Scientist: The target is the molybdopterin synthase sulfur carrier subunit from Chloroflexota.

Target sequence: MKVDFYATFRQIVGTKTVDFPLPQGSTLRQLIAEILRCYPQLRQELLDKNGELDRHVHVFINGRNAPFLENGLETILSLQDTVSLLPAVGGGKEPPSKFEVGYN

Starting minibinder: DLLYEILDALEKLLEALEKSGNPQIKLYAEDHKDLIRKFKGRPLSDEEKKYLIKVALEAVVYFFGSFDKVADYLRKELGKSDEFINEMRKFAQ

Predicted structure:
């Protein structure tokens, strides 16, 4: 199962893409559990205090036509899928700097 | 297809952000642009397009500072109509 880590997740993992050995038909919950077994420092980034997916994490599944968001963590994955994990910007912090293009 | 037009505009907005001198803005802009390009390689449902638009626009608005600043760029640099900008604004709410 291929996972692409984006933005600050990529910096924490140290690489963009990691292949996790999960069987066909594993759930997103099972994939997250394996990710955290390998990269425990991602727990505070991926999970909220209740052990559910943090609302500031965006998940994309490339390689299917069905919307994955309606099933959340119980989404069934196939081996042809690539799961992309992206942190939401902001999270109550100001941006590192404003982009300026000199117009109004 | 309006949703694909919005995604193309977002790609150009992310390219503008990528040219900023700030490493954090560049990191996020490059990765959101890569995400859009990765998904453009296959047919997307309207729900998938809308989700991708919401995520990418969230980042663009955050780094521009407001949707009004994004709208100014769309109008001045990309020549987008007020109708197009108003449709895109719906995803920033």
């Amino acid at each position: 199962m291929k996972v692409d880590f984006y933005a600050t997740f990529r910096q924490i993992v140290g690489t963009k893409t990691v292949d996790f050995p999960l069987p066909q038909g594993s759930t997103l919950r099972q994939l997250i559990a394996e990710i955290l077994r390998c990269y425990p420092q991602l727990r505070q980034e991926l999970l909220d205090k209740n052990g559910e997916l943090d609302r500031h994490v965006h998940v994309f599944i490339n390689g299917r036509n069905a919307p994955f968001l309606e099933n959340g963590l119980e989404t069934i994955l196939s081996l042809q899928d690539t799961v992309s994990l992206l942190p939401a910007v902001g999270g109550g912090k100001e941006p590192p700097s404003k982009f300026e293009v000199g117009y109004n | 297809d309006l949703l694909y037009e919005i995604l193309d505009a977002l790609e150009k907005l992310l390219e503008a952000l990528e040219k900023s001198g700030n490493p954090q803005i560049k990191l996020y802009a490059e990765d959101h642009k890569d995400l859009i390009r990765k998904f453009k390689g296959r047919p997307l449902s309207d729900e998938e397009k809308k989700y991708l638009i919401k995520v990418a626009l969230e980042a663009v608005v955050y780094f521009f500072g407001s949707f009004d600043k994004v709208a100014d760029y769309l109008r001045k640099e990309l020549g987008k109509s007020d109708e197009f900008i108003n449709e895109m604004r719906k995803f920033a709410q």

Colleague: Every structure and outcome here is a computed prediction rather than a measurement.

Scientist: Does the first round's binder mutation, Phe39Leu, outperform the starting design?

Colleague: No, it is predicted to be on par, so the start remains our baseline. Phenylalanine in the binder's second helix rests against target Phe60 and Asn62. Leucine keeps Phe60 and meets Gly63 instead, suggesting that a smaller hydrophobic side chain suffices.

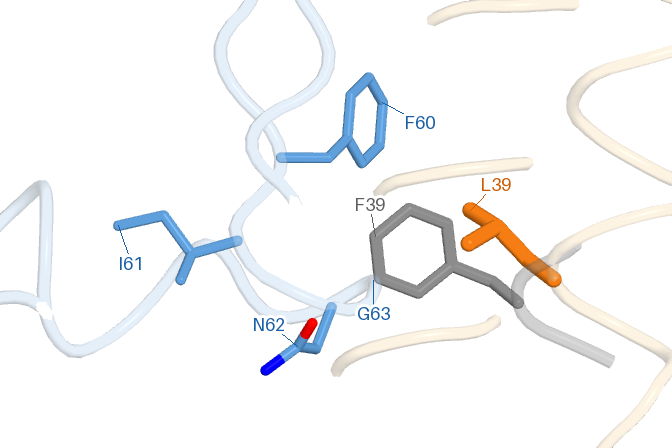
Phe39Leu near target Phe60, Asn62 and Gly63, with the old side chain gray, the new one orange and target residues blue. Each close-up shows one of several predicted models, with close polar atoms joined by dashes; some don't hold up in repeat predictions, and the text doesn't count them.

Scientist: Is Pro43Ser likely to make the binder stickier?

Colleague: No, predicted binding is unchanged. Neither proline nor serine at this loop position keeps in contact with the target, which may be why.

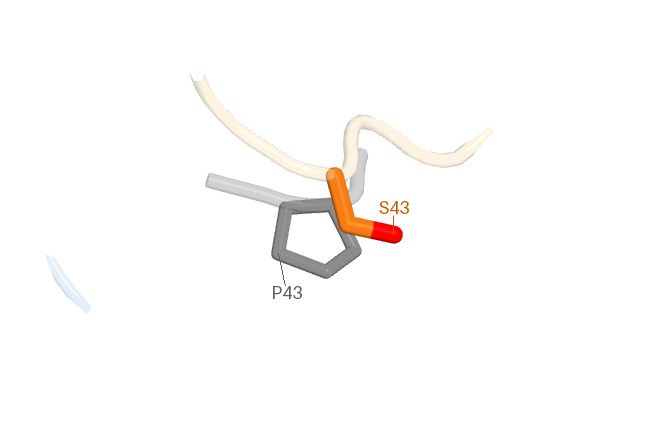
Pro43Ser, with no target residue near enough to draw.

Scientist: Do Leu35Phe and Ala59Phe together strengthen or weaken binding?

Colleague: They are predicted to weaken it. Binder position 35 keeps target Tyr6 and Phe60 and adds Ser84, while position 59, in the third helix, presses more fully against target Val89. However, binder Val55 loses target Phe60. The added bulk may disturb the fit, though either ring could be responsible.

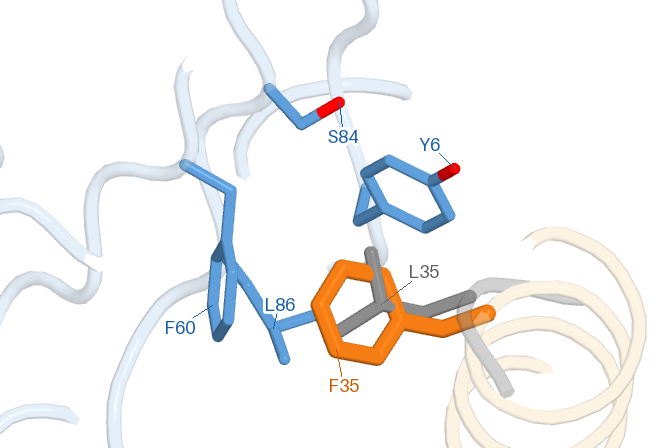
Leu35Phe beside target Tyr6, Phe60, Ser84 and Leu86.

Scientist: Is Glu48Leu a gain or a loss?

Colleague: A wash, by the prediction. Glutamate in the third helix only grazes target Arg64 and Asn65. Leucine reaches target Phe60, but that hydrophobic contact brings no evident benefit.

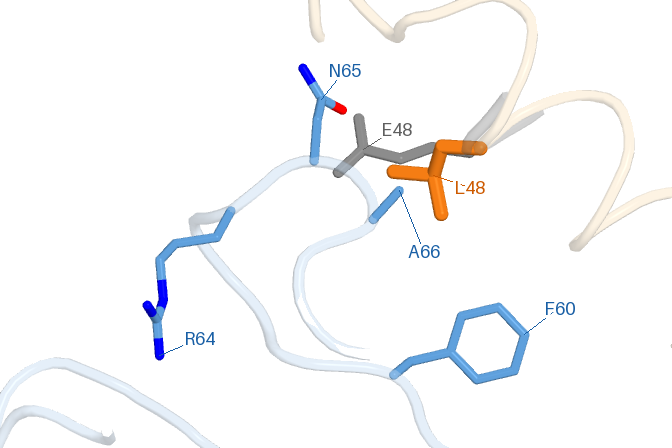
Glu48Leu near target Phe60, Arg64 and Asn65.

Scientist: Does Leu52Tyr with Glu58Val beat the baseline?

Colleague: No, predicted performance is similar. Tyrosine lies against target Phe60 as leucine does. Valine gives up glutamate's hydrogen bond to target His58 and most of its contact with Val89, so that bond may be dispensable.

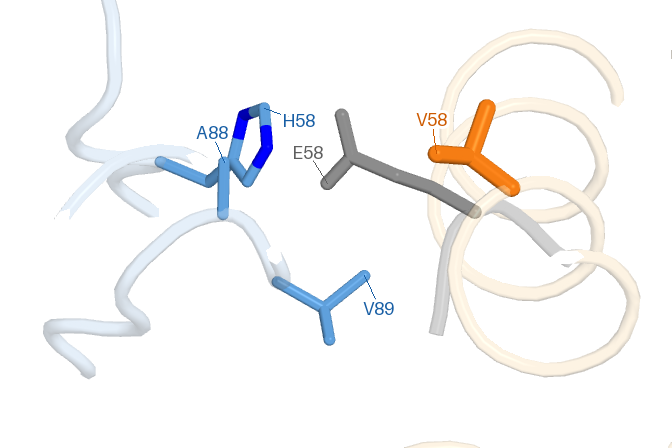
Glu58Val beside target His58, Ala88 and Val89.

Scientist: Are Asp31Ile and Phe64Leu likely to make it stickier?

Colleague: No, it is predicted to be less sticky. Binder Asp31 touches target Tyr6, hydrogen-bonds to the Ala7 backbone and forms a salt bridge with Arg10, while binder Phe64 meets target Phe99. Isoleucine cannot make those polar bonds, a plausible cost. But the variant cannot be placed reliably on the target, and neither mutation is isolated.

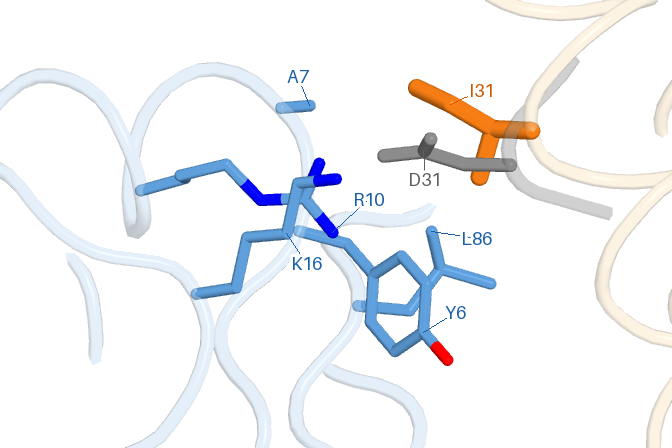
Asp31Ile near target Tyr6, Ala7 and Arg10.

Scientist: Do Leu27Asp and Val55Trp strengthen or weaken binding?

Colleague: They are predicted to weaken it greatly. Binder Leu27 sits against target Ala7 and Gln11, and binder Val55 against target His58 and Phe60. No dependable bound arrangement emerges for the variant. Burying aspartate's charge or accommodating tryptophan's bulk could each be costly.

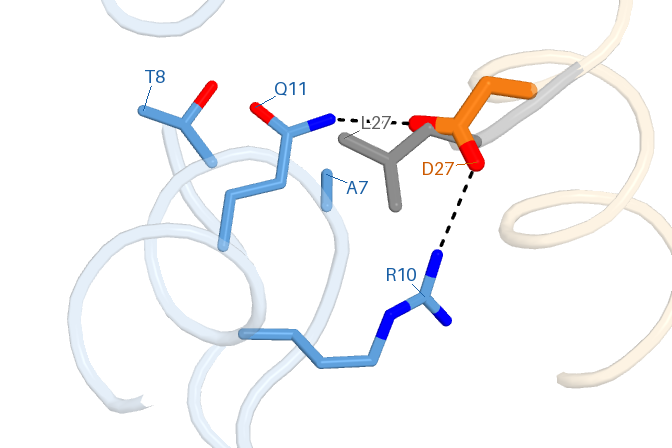
Leu27Asp near target Ala7, Thr8, Arg10 and Gln11.

Scientist: Is Leu17Met with Glu48Asp a gain or a loss?

Colleague: A predicted gain, and both enter the baseline. Methionine in the first helix keeps leucine's contact with target Phe99. Aspartate forms a salt bridge with target Arg64, which glutamate only brushes, so the shorter acid may position its charge better. Binder Ile25 also picks up target Lys98 and Phe99, and the credit cannot be divided between the mutations.

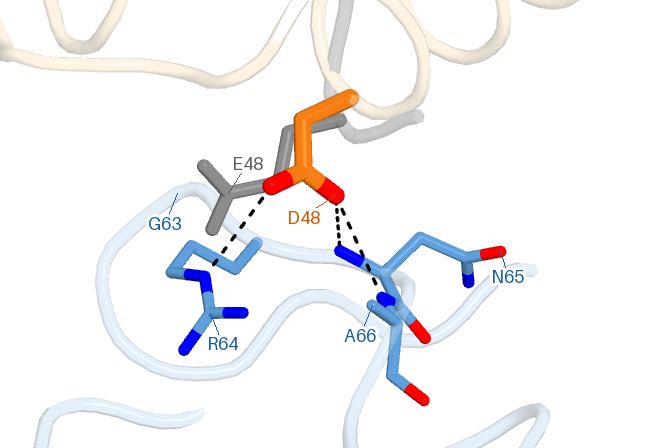
Glu48Asp beside target Gly63, Arg64 and Asn65.

Scientist: Does Val55Leu with Glu77Asn outperform that new baseline?

Colleague: No, it is predicted to underperform. Valine now touches only target His58, and leucine adds Phe60 and Leu86, but binder Asp48 loses its packing against target Arg64. Position 77, in the fourth helix, has no lasting contact either way. Leucine may shift the surrounding fit despite touching more of the target.

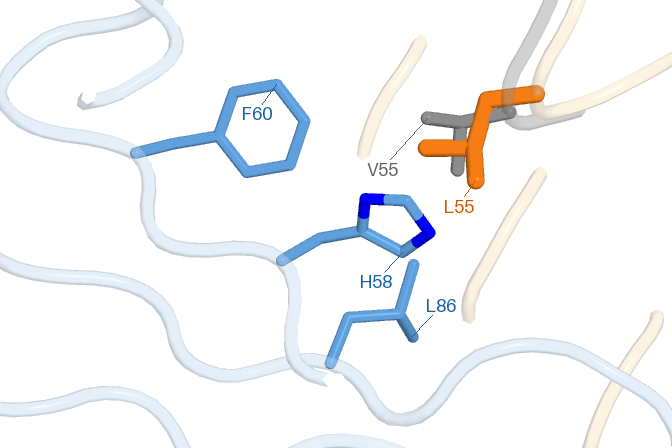
Val55Leu among target His58, Phe60 and Leu86.

Scientist: Is Arg42Leu likely to make the binder stickier?

Colleague: Yes, it is predicted to be much stickier, and the mutation is carried forward. The loop arginine leans on target Asn62 and hydrogen-bonds to its backbone, whereas leucine hardly reaches Asn62 or Gly63. Binder Val55 regains target Phe60, and binder Phe39 loses target Asn62. Removing a long, charged side chain may let the helices settle, but the contacts do not explain so large a gain.

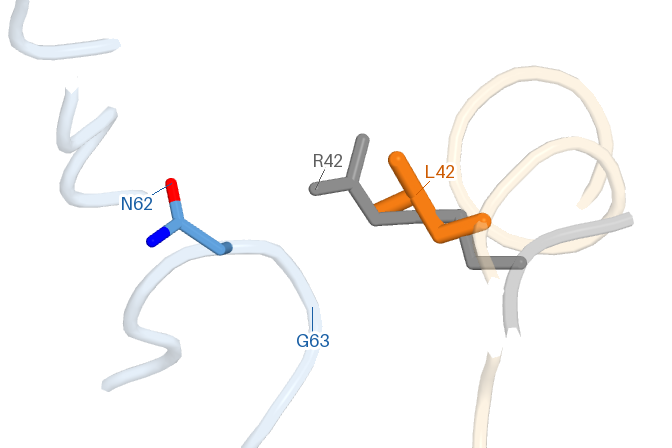
Arg42Leu near target Asn62 and Gly63.

Scientist: Do Asp1Gly and Gln24Leu strengthen or weaken binding?

Colleague: Neither, as predicted binding stays about the same. The binder's first residue has no stable target contact in either form. Leucine sits more fully against target Pro96 than glutamine does, apparently to little effect.

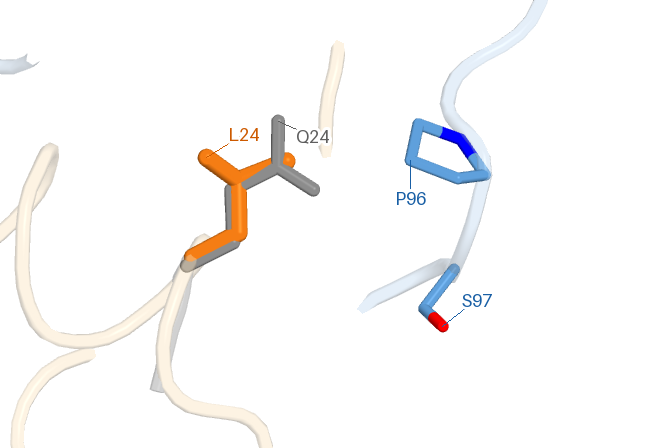
Gln24Leu beside target Pro96 and Ser97.

Scientist: Is Tyr62Ser a gain or a loss?

Colleague: A large predicted loss. This third-helix tyrosine spreads across the target loop at Val89, Gly90, Glu94 and Pro95, while serine retains only Val89. Binder Met17 and Ser20 also lose target Phe99. The broad ring probably supports this loop in a way a small polar side chain cannot.

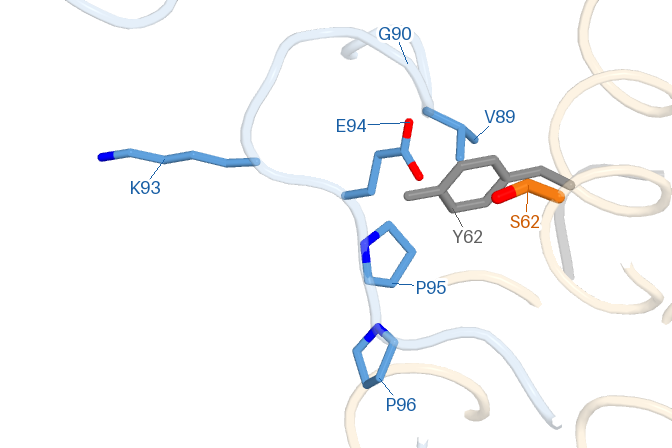
Tyr62Ser near target Val89, Gly90, Glu94 and Pro95.

Scientist: Does Asn22Ser with Val55Ile beat the baseline?

Colleague: No, it is predicted to do worse. Serine drops the loop asparagine's hydrogen bond to target Ser97. Isoleucine keeps target His58 but loses Phe60, and binder Glu58 no longer hydrogen-bonds to target His58. Any of these losses could contribute.

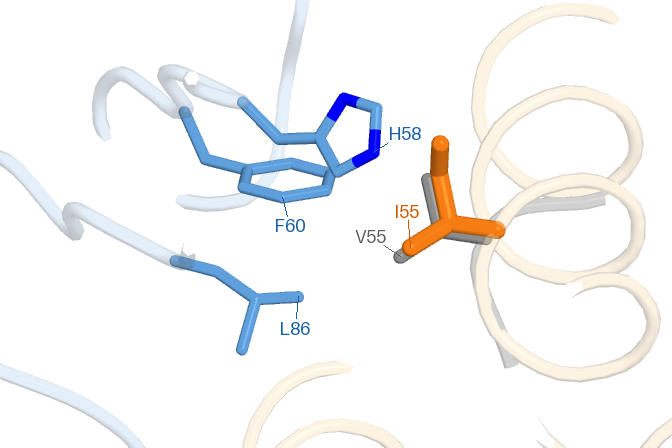
Val55Ile beside target His58, Phe60 and Leu86.

Scientist: Are Glu58Asp and Glu77Val likely to make it stickier?

Colleague: No, binding is expected to stay level. The shorter aspartate loses the hydrogen bond to target His58 and only skims Val89. Valine gives position 77 a contact with target Tyr103. These changes may offset each other or simply matter little.

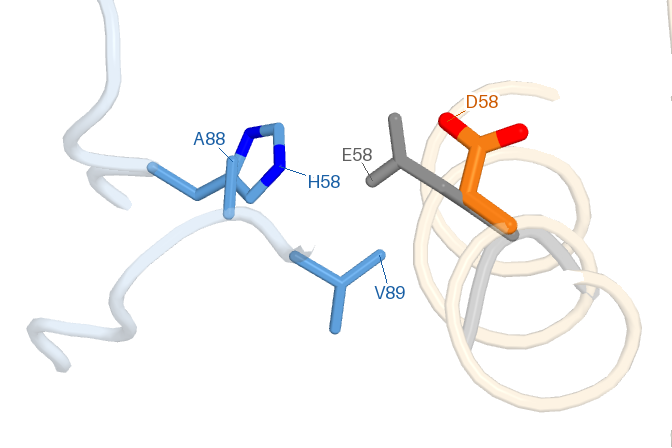
Glu58Asp near target His58, Ala88 and Val89.

Scientist: Do His32Leu and Val55Ile strengthen or weaken binding?

Colleague: They are predicted to strengthen it, and both join the baseline. Leucine touches target Leu86 less than histidine does, while isoleucine this time keeps both target His58 and Phe60. Binder Tyr28 gains target Leu86 and a hydrogen bond to the Pro87 backbone, and binder Gln24 bonds to target Gln11, although some contacts with target Ser97 and Phe99 disappear.

Replacing histidine may give binder Tyr28 room to settle. Val55Ile also appears in a losing round, so its partner seems to matter, but neither mutation is tried alone.

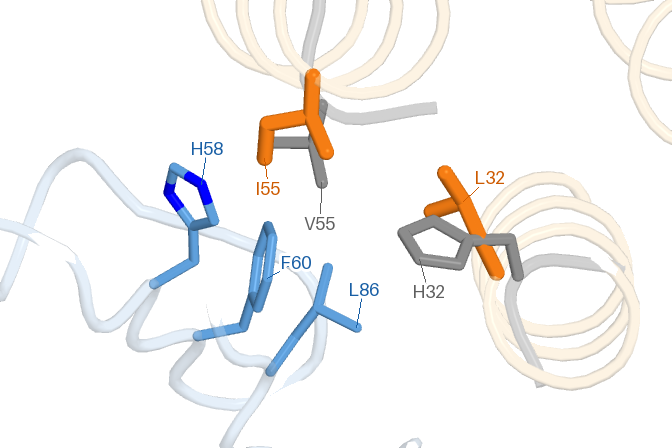
Val55Ile and His32Leu with target His58, Phe60 and Leu86.

Scientist: Is Leu35Arg with Tyr62Ile a gain or a loss?

Colleague: A large predicted loss, with no trustworthy placement on the target. Arginine puts a charge where leucine meets target Tyr6 and Leu86. Isoleucine removes the ring covering target Val89, Gly90, Pro95 and Pro96. Either could plausibly disrupt the interface.

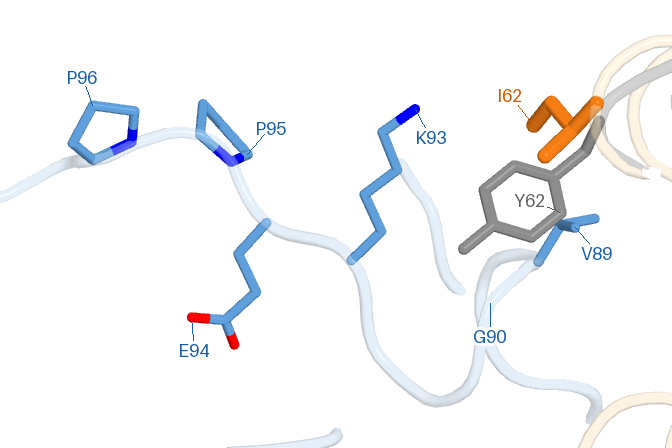
Tyr62Ile near target Val89, Gly90, Pro95 and Pro96.

Scientist: Which design is best overall?

Colleague: The one carrying Leu17Met, His32Leu, Arg42Leu, Glu48Asp and Val55Ile. It is predicted to bind far better than the start, with a confidently modelled interface.

Its sequence: DLLYEILDALEKLLEAMEKSGNPQIKLYAEDLKDLIRKFKGLPLSDEDKKYLIKIALEAVVYFFGSFDKVADYLRKELGKSDEFINEMRKFAQ

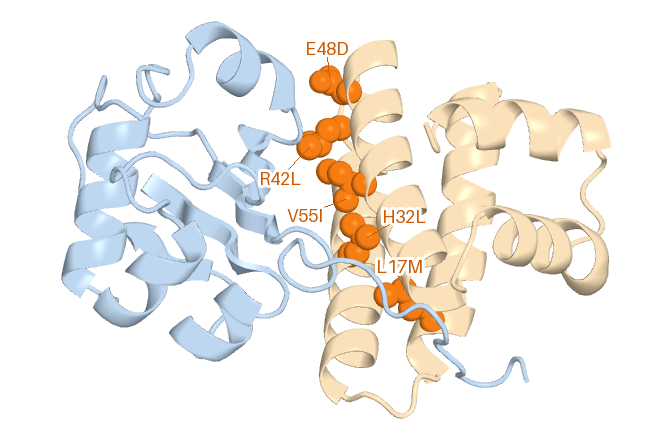
The final complex, with the target pale blue, the binder pale orange and side chains that differ from the start as orange spheres.

Scientist: What does this target want from a binder?

Colleague: The predictions favor an interface carried by the binder's second and third helices. They keep Tyr28 against target Leu86 through Val89, and a broad ring at 62 over the loop that follows. They favor moderately sized hydrophobic residues at binder 27, 35 and 55, facing target Ala7, Tyr6 and His58 respectively, while binder 39, 51 and 52 surround target Phe60. Aspartates at binder 31 and 48 suit target Arg10 and Arg64. Leucine is preferred to arginine at 42, and does well at 32 alongside Ile55.

The clearest thing to avoid is shrinking binder Tyr62. Paired mutations also argue, less directly, against charges at 27 or 35, a nonpolar residue at 31, and large rings at 35, 55 or 59. Extra contacts alone do not ensure better predicted binding.